# Side-chain edits in an antibody Fv against molybdopterin converting factor subunit 1

The target is molybdopterin converting factor, subunit 1, from Bacillota: MKIEVRLFAYFREGRDKKYFMEINKENITSRHILEELNIKVEEVAILLINGRDGKVDTLLKDGDVLSLFPPVGGG

The starting antibody Fv is: VH: QVQLVQSGAEVKKPGASVKVSCKASGYTFTDYIMHWVRQAPGQGLEWMGYINEILGLIKYNEKFKGKATMTSDTSASTAYMELSSLRSDDTAVYYCARGLSNSHGMGYWGQGTTVTVSS VL: DIVMTQSPSTLSASVGDRVTITCKASQSIRKYLAWYQQKPGKAPKLLISDASKLQSGVPSRFSGSGSGTEFTLTISSLQPDDFATYFCQQILYAPSTFGQGTKLEIK

A model of the two together, with the target as the first chain:
Amino acid sequence: MKIEVRLFAYFREGRDKKYFMEINKENITSRHILEELNIKVEEVAILLINGRDGKVDTLLKDGDVLSLFPPVGGG
Amino acid sequence: QVQLVQSGAEVKKPGASVKVSCKASGYTFTDYIMHWVRQAPGQGLEWMGYINEILGLIKYNEKFKGKATMTSDTSASTAYMELSSLRSDDTAVYYCARGLSNSHGMGYWGQGTTVTVSS
Amino acid sequence: DIVMTQSPSTLSASVGDRVTITCKASQSIRKYLAWYQQKPGKAPKLLISDASKLQSGVPSRFSGSGSGTEFTLTISSLQPDDFATYFCQQILYAPSTFGQGTKLEIK
């Protein structure tokens, strides 16, 4: 599957704004993507899958767009 | 208990290659990230890269891209690192190390594999 | 690459002393820092993750603190088993990088 990952605010520090990941595995969730990017789940204030509120453990599908936002203000 | 057992010490000549193995037990191999770290004699630790076994993705430290090739055999729960075109400055102890769940750090380490490159 | 600078490079101390080792990052790594202990001929042992999270089986005399660019490892009352080399590691940005090490020796 191919996933697009978009990072916002301080998640971009030391990282690109956007990633395309080509994953030849099944049962992949946003939690697995966060671990790859060294982002703790607790640091994610808003998680969107294809522009809609998503859950961290929902299975991702080919062509999904994951958008990740940290809390406002601090850090 | 989580255990990482590495292959034995190797003595090589310049220009040769070596393949170090790291056999994992006591956990689900495909649920974790496996790192490789080297330590030259009398030196500090140097991160070489990892295989994310969950996603099937590999990330190299650019310094070792082209020198190191990381692979795995998931059916044997074994990670491999091959070093090519060996030089004397590749002499080091090479470690495999497994990441943690829900925190950052390498919590489980192999015993190390000494690779000596001499003429 | 993020440079991790440890100080001091060598520390001489006696059993019972309180010792502090400092690790400085060349840019903010938030709390994405680990501390390791290494004895000669052995693999590193993880002591502290996430700047301050003590690992299971590690004695409570070890503690970590800090955020951003400056971090400390403290041993409240040094024991004979604590004479070793200590490394910090930043894990936020690729490539992950280690400090050069601090050798803790018997005075």

Residues are numbered sequentially along each chain. All structures and binding outcomes described here are computed, and none comes from an experiment.

The site spans helices and neighbouring loops of the target. In the starting model, heavy-chain Leu55 lies against a largely hydrophobic patch, while heavy-chain Tyr50 and Asn52 hydrogen-bond to target Glu36. The light chain covers a more polar surface that includes target Tyr10, Glu13, Asn38, Lys40 and Glu43.

Each trial is compared with the reference, the best design so far, which is initially the starting Fv.

## Trial 1: heavy-chain K59V

Valine replaces Lys59 in CDR-H2, which only grazes target Glu36. The prediction for K59V is a large loss in affinity, so the reference stands. The variant has no reliable bound model. Lysine may complement the acidic surface nearby, but its marginal contact does not explain so large an effect.

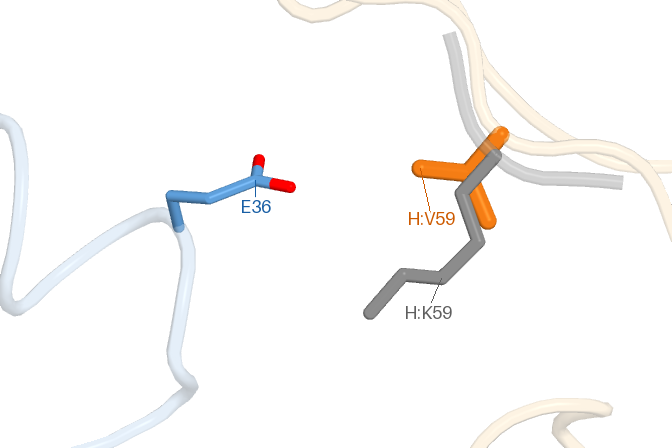
Heavy-chain K59V near target Glu36, with the old side chain gray, the new one orange and the target residue blue. These views use one predicted model apiece and draw its polar contacts as dashes; the description keeps to bonds found in a majority of the models.

## Trial 2: heavy-chain L55W

Tryptophan replaces Leu55 in CDR-H2, which nestles against target Ile23, Ile28, His32, Ile33 and Glu36. Predicted binding under L55W is severely impaired, and leucine stays. No convincing complex emerges, plausibly because the indole ring is too bulky for this patch.

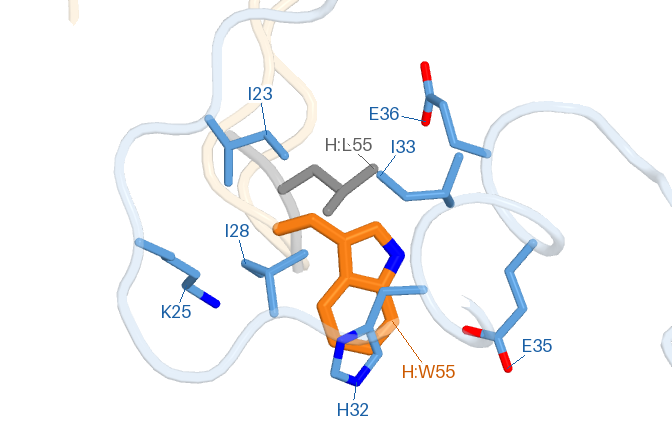
Heavy-chain L55W with target Ile23, Ile28, His32, Ile33 and Glu36.

## Trial 3: light-chain L92E

Glutamate replaces Leu92 in CDR-L3, which lightly brushes target Arg15 and Asn38. One would expect this variant to bind far more weakly than the reference, and it is set aside. Its placement on the target is uncertain. A carboxylate here may lose more by shedding water than it gains from the nearby arginine.

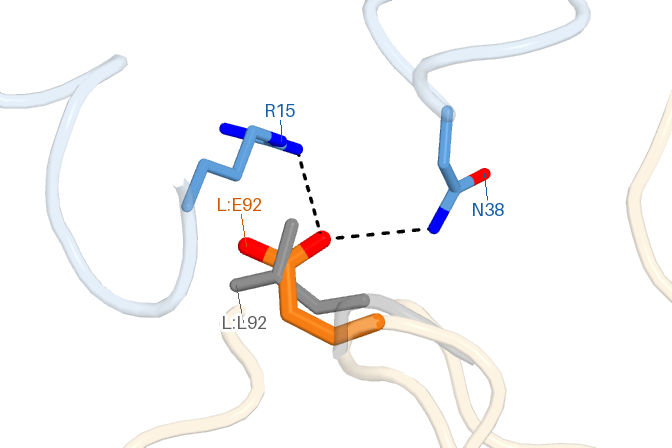
Light-chain L92E with target Arg15 and Asn38.

## Trial 4: heavy-chain L55P

Proline replaces Leu55 against the target's isoleucine-rich patch. L55P is predicted to be highly detrimental to binding and is not kept. The bound arrangement is unresolved. Proline has less reach than leucine and restricts the backbone, so it may both leave a gap and distort the loop.

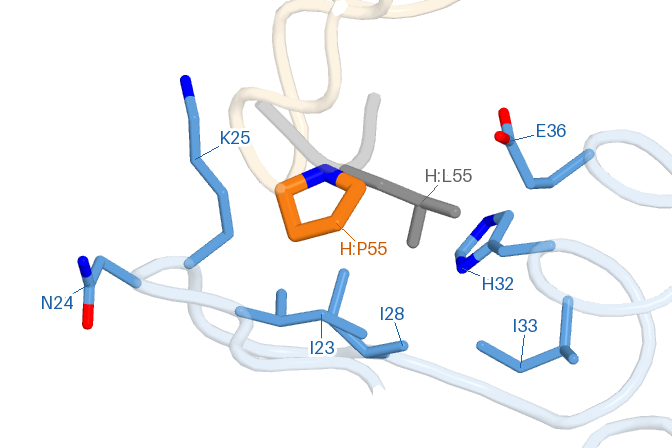
Heavy-chain L55P, superimposed on the reference pose, with target Ile23, Ile28, His32 and Ile33.

## Trial 5: light-chain L92W

Tryptophan replaces Leu92, at the fringe of target Arg15 and Asn38. The prediction is a gain in affinity, and the L92W variant becomes the reference.

Trp92 rests against target Phe11, Arg15 and Ile39, hydrogen-bonds to the Glu13 backbone, and bonds through its own backbone to Arg15. Heavy-chain Asn102 and His104 gain hydrogen bonds to the backbones of target Val41 and Asn38, respectively. The large ring probably fills underused space, outweighing losses that include the salt bridge from light-chain Arg30 to target Glu43.

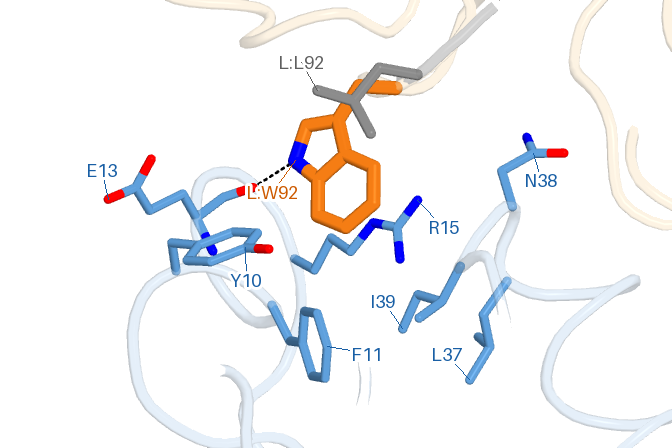
Light-chain L92W with target Tyr10, Phe11, Glu13, Arg15 and Ile39.

## Trial 6: heavy-chain L55I

Isoleucine replaces Leu55 against target Ile23, Ile28, His32, Ile33 and Glu36. Modelled binding is preserved, and the reference is unchanged. Isoleucine touches the same residues, suggesting that the patch accepts an aliphatic side chain of this size with either branching pattern.

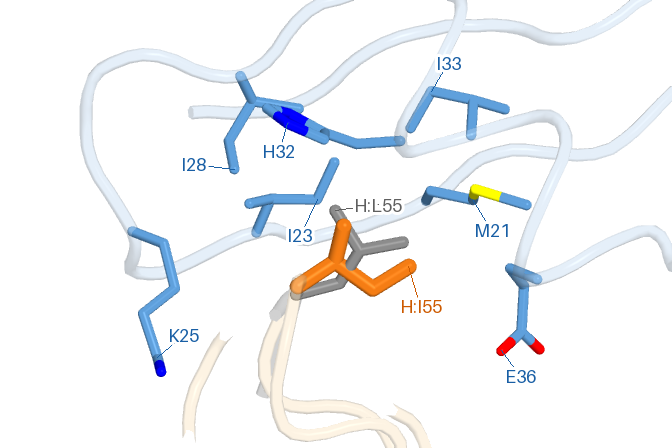
Heavy-chain L55I with target Ile23, Ile28, His32, Ile33 and Glu36.

## Trial 7: light-chain D50L

Leucine replaces Asp50 in CDR-L2, the salt-bridge partner of target Lys40. One would expect much weaker binding than with the reference, so aspartate stays. No dependable pose is found. Leucine cannot pair with the lysine and probably leaves its charge poorly compensated.

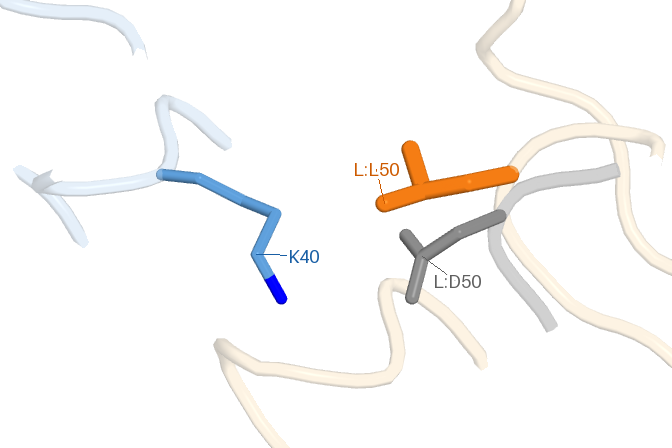
Light-chain D50L with target Lys40.

## Trial 8: light-chain Y93R

Arginine replaces Tyr93 in CDR-L3, which lies over target Glu13 and Gly14. Y93R is predicted to be neutral for binding and is not carried forward.

Arg93 hydrogen-bonds to the backbones of target Phe11 and Glu13 and contacts Gly14 and Arg15, bringing like charges close together. Light-chain Trp92 meanwhile loses its hydrogen bonds and its contact with target Phe11. The gains and costs appear to cancel.

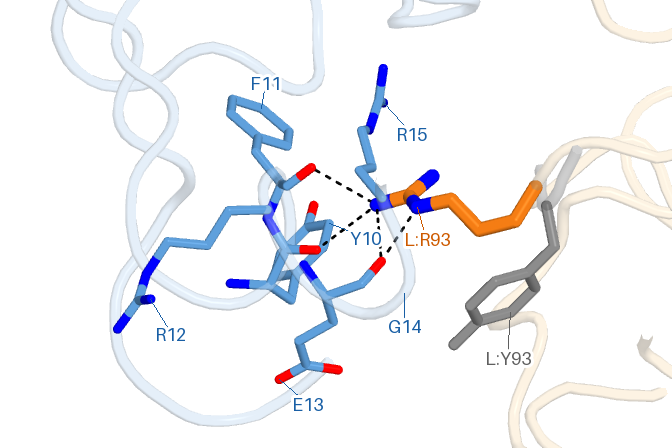
Light-chain Y93R with target Phe11, Glu13, Gly14 and Arg15.

## Trial 9: heavy-chain L100H

Histidine replaces Leu100 in CDR-H3, which scarcely reaches target Glu35. The prediction is no real difference in affinity, so leucine remains. Histidine makes the same glancing contact, although heavy-chain Asn102 loses its hydrogen bond to target Val41. Position 100 seems peripheral.

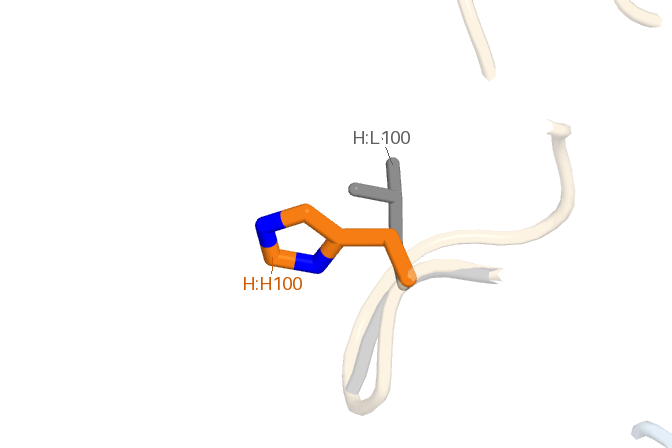
Heavy-chain L100H, with no target residue near enough to draw.

## Trial 10: light-chain R30A

Alanine replaces Arg30 in CDR-L1, which leans on target Tyr10. Computed binding is preserved, and the reference stands. Alanine makes no persistent contact and light-chain Trp92 loses its hydrogen bonds, while heavy-chain Asn102 gains packing against target Val41. The arginine appears dispensable in this background.

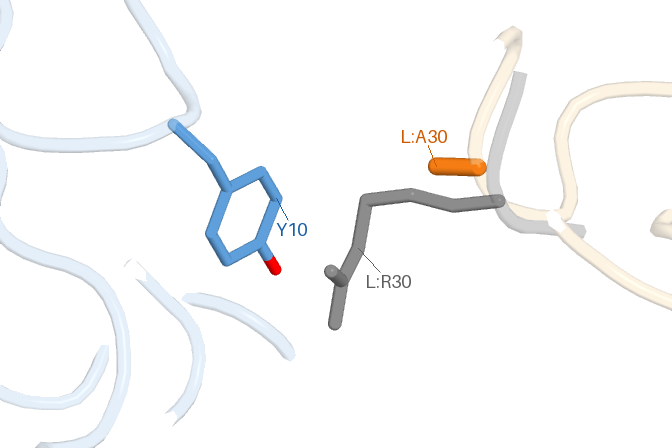
Light-chain R30A with target Tyr10.

## Trial 11: heavy-chain L55F

Phenylalanine replaces Leu55 among the target's isoleucines and His32. One would expect this variant to bind far more weakly, and it is dropped. It cannot be placed with confidence. Together with L55W, this suggests that hydrophobicity is insufficient when the side chain is a bulky, flat ring.

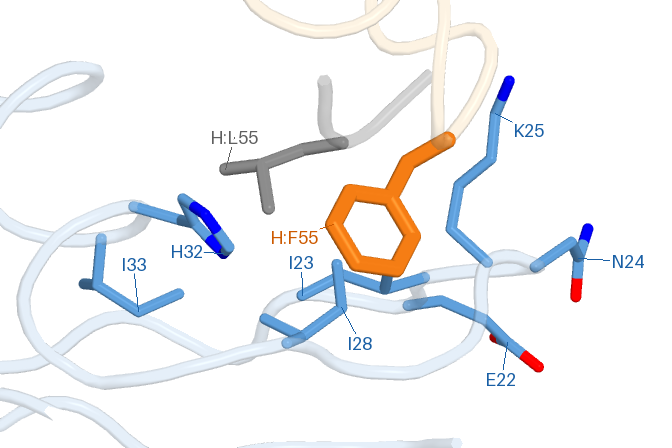
Heavy-chain L55F, superimposed on the reference pose, with target Ile23, Ile28, His32 and Ile33.

## Trial 12: heavy-chain H104T

Threonine replaces His104 in CDR-H3, which contacts target Asn38 and Lys40 and hydrogen-bonds to the Asn38 backbone. H104T is predicted to benefit binding and joins light-chain L92W in the reference.

Thr104 has no lasting target contact, while heavy-chain Asn102 gains packing against target Val41. A smaller residue may let the loop settle more comfortably, but the contacts alone do not explain the gain.

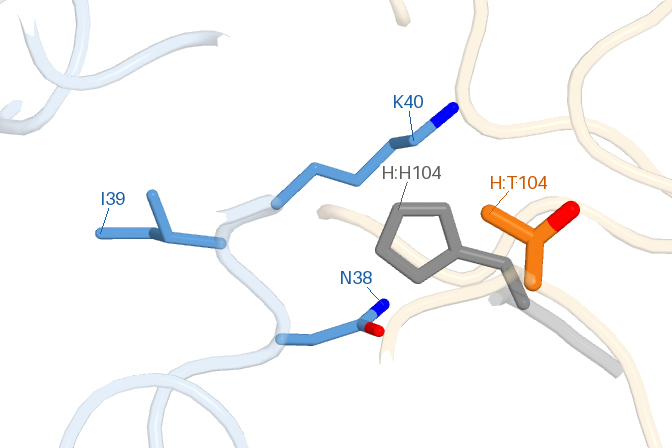
Heavy-chain H104T with target Asn38, Ile39 and Lys40.

## Trial 13: light-chain Y32M

Methionine replaces Tyr32 in CDR-L1, which lies against target Lys40 and Glu43 and hydrogen-bonds to the latter. The prediction is essentially unchanged affinity, and tyrosine is retained. Methionine contacts target Asn38 instead. This may offset the loss of the tyrosine's interactions and of the bond from heavy-chain Tyr50 to the target Glu36 backbone.

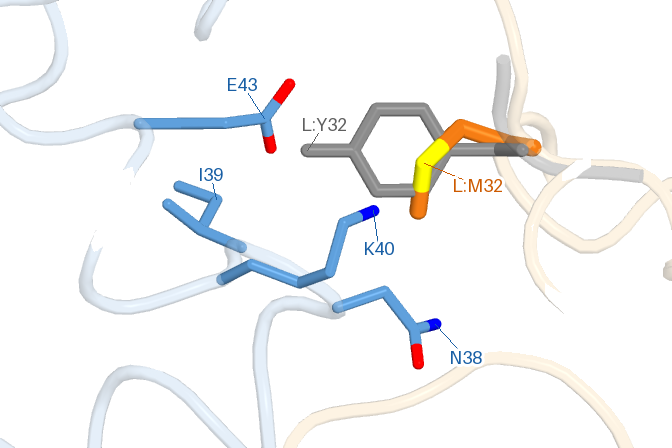
Light-chain Y32M with target Asn38, Lys40 and Glu43.

## Trial 14: light-chain W92E

Glutamate replaces Trp92, which engages target Phe11, Glu13, Arg15 and Ile39. Predicted binding is greatly impaired, so tryptophan stays. Glu92 forms a salt bridge with target Arg15, but the ring's packing disappears and light-chain Arg30 comes close to that same positive residue. Glutamate also fares badly against leucine in trial 3, so nonpolar surface probably matters more here than charge pairing.

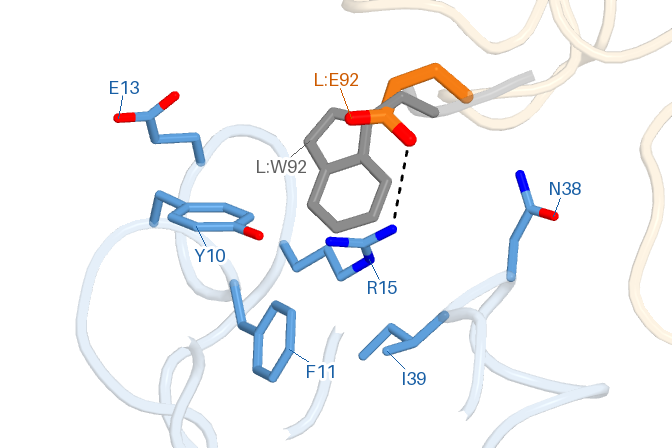
Light-chain W92E with target Phe11, Glu13, Arg15 and Ile39.

## Trial 15: light-chain I91D

Aspartate replaces Ile91 in CDR-L3, which hydrogen-bonds to target Asn38 through its backbone. One would expect the I91D variant to bind more tightly, and it becomes the reference.

Asp91 keeps that bond and adds a side-chain hydrogen bond to target Asn38, while heavy-chain Thr104 now bonds to target Lys40. These polar interactions apparently outweigh the packing that light-chain Trp92 loses with target Phe11 and Ile39.

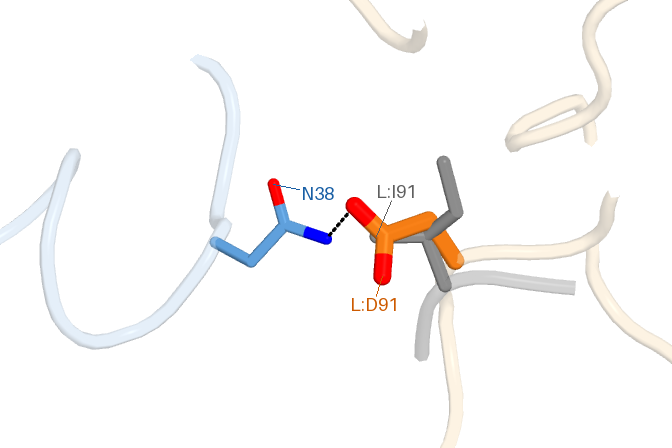
Light-chain I91D with target Asn38.

## Trial 16: heavy-chain T30V

Valine replaces Thr30 in CDR-H1, which just reaches target Lys25. T30V is predicted to be neutral for binding and is not adopted. Valine makes no consistent contact, suggesting that the threonine hydroxyl contributes little at this edge.

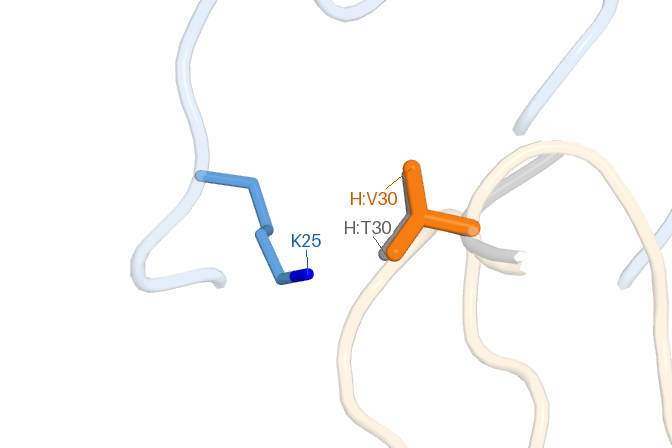
Heavy-chain T30V with target Lys25.

## Trial 17: heavy-chain L55E

Glutamate replaces Leu55 against the target's isoleucines, His32 and Glu36. The prediction is a large loss in affinity, and leucine remains. No trustworthy complex results. Burying a negative charge among nonpolar residues, beside another glutamate, is probably costly.

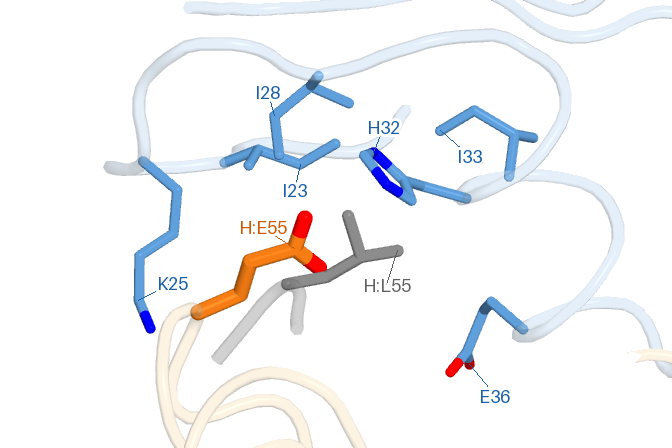
Heavy-chain L55E, superimposed on the reference pose, with target Ile23, Ile28, Ile33 and Glu36.

## Trial 18: heavy-chain N102K

Lysine replaces Asn102 in CDR-H3, which sits against target Lys40 and Val41. The asparagine hydrogen-bonds to target Glu42 and the Val41 backbone, and through its own backbone to Glu35. Modelled binding under N102K is impaired, so the reference stands. Lys102 merely skims target Lys40. Despite the nearby glutamates, a long cationic side chain seems unable to replace the compact amide's network.

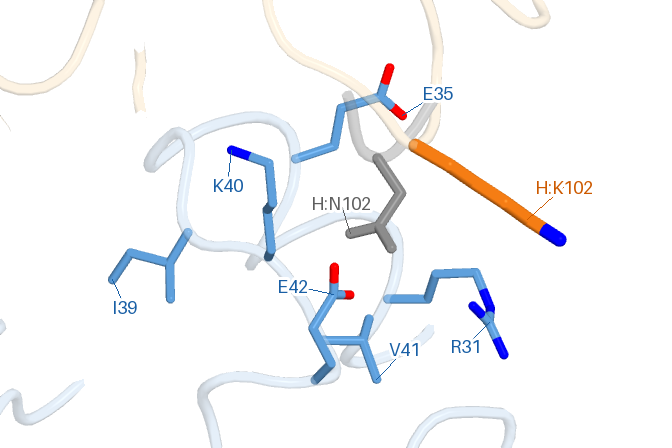
Heavy-chain N102K with target Glu35, Lys40, Val41 and Glu42.

## Heavy-chain H104T + light-chain I91D + light-chain L92W

The best design of the series is: VH: QVQLVQSGAEVKKPGASVKVSCKASGYTFTDYIMHWVRQAPGQGLEWMGYINEILGLIKYNEKFKGKATMTSDTSASTAYMELSSLRSDDTAVYYCARGLSNSTGMGYWGQGTTVTVSS VL: DIVMTQSPSTLSASVGDRVTITCKASQSIRKYLAWYQQKPGKAPKLLISDASKLQSGVPSRFSGSGSGTEFTLTISSLQPDDFATYFCQQDWYAPSTFGQGTKLEIK

It is predicted to bind far better than the starting Fv, and its interface is modelled with confidence.

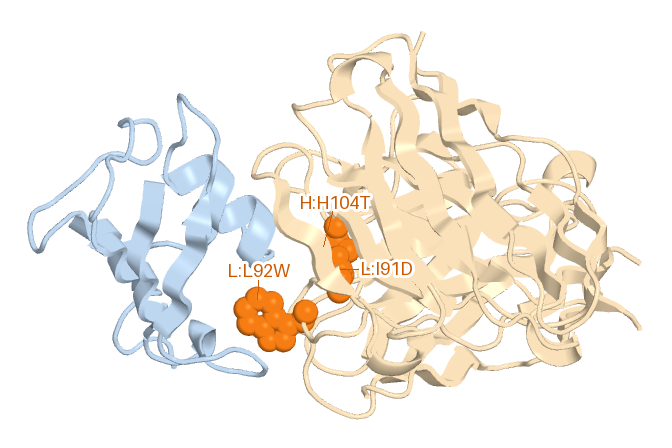
The final complex, with the target pale blue, the binder pale orange, and heavy-chain H104T + light-chain I91D + light-chain L92W as orange spheres.

## What the target wants from a binder

On the heavy chain, the predictions favor leucine or isoleucine at position 55, against the target's isoleucine patch. They prefer asparagine to lysine at 102, beside target Val41 and Glu42, and threonine to histidine at 104, near target Lys40. Heavy-chain Tyr50 and Asn52 hydrogen-bond to target Glu36 in the final model, though no trial tests them.

On the light chain, the predictions favor aspartate at 50 to pair with target Lys40, and at 91 to hydrogen-bond to target Asn38. Tryptophan is preferred at 92, where it rests on target Tyr10 and Arg15 in the final model. Light-chain positions 30, 32 and 93 and heavy-chain positions 30 and 100 each tolerate the one replacement tried.

The predictions argue against aromatic rings, proline or glutamate at heavy-chain 55, valine in place of heavy-chain Lys59, leucine in place of light-chain Asp50, and glutamate at light-chain 92, even when that glutamate can form a salt bridge.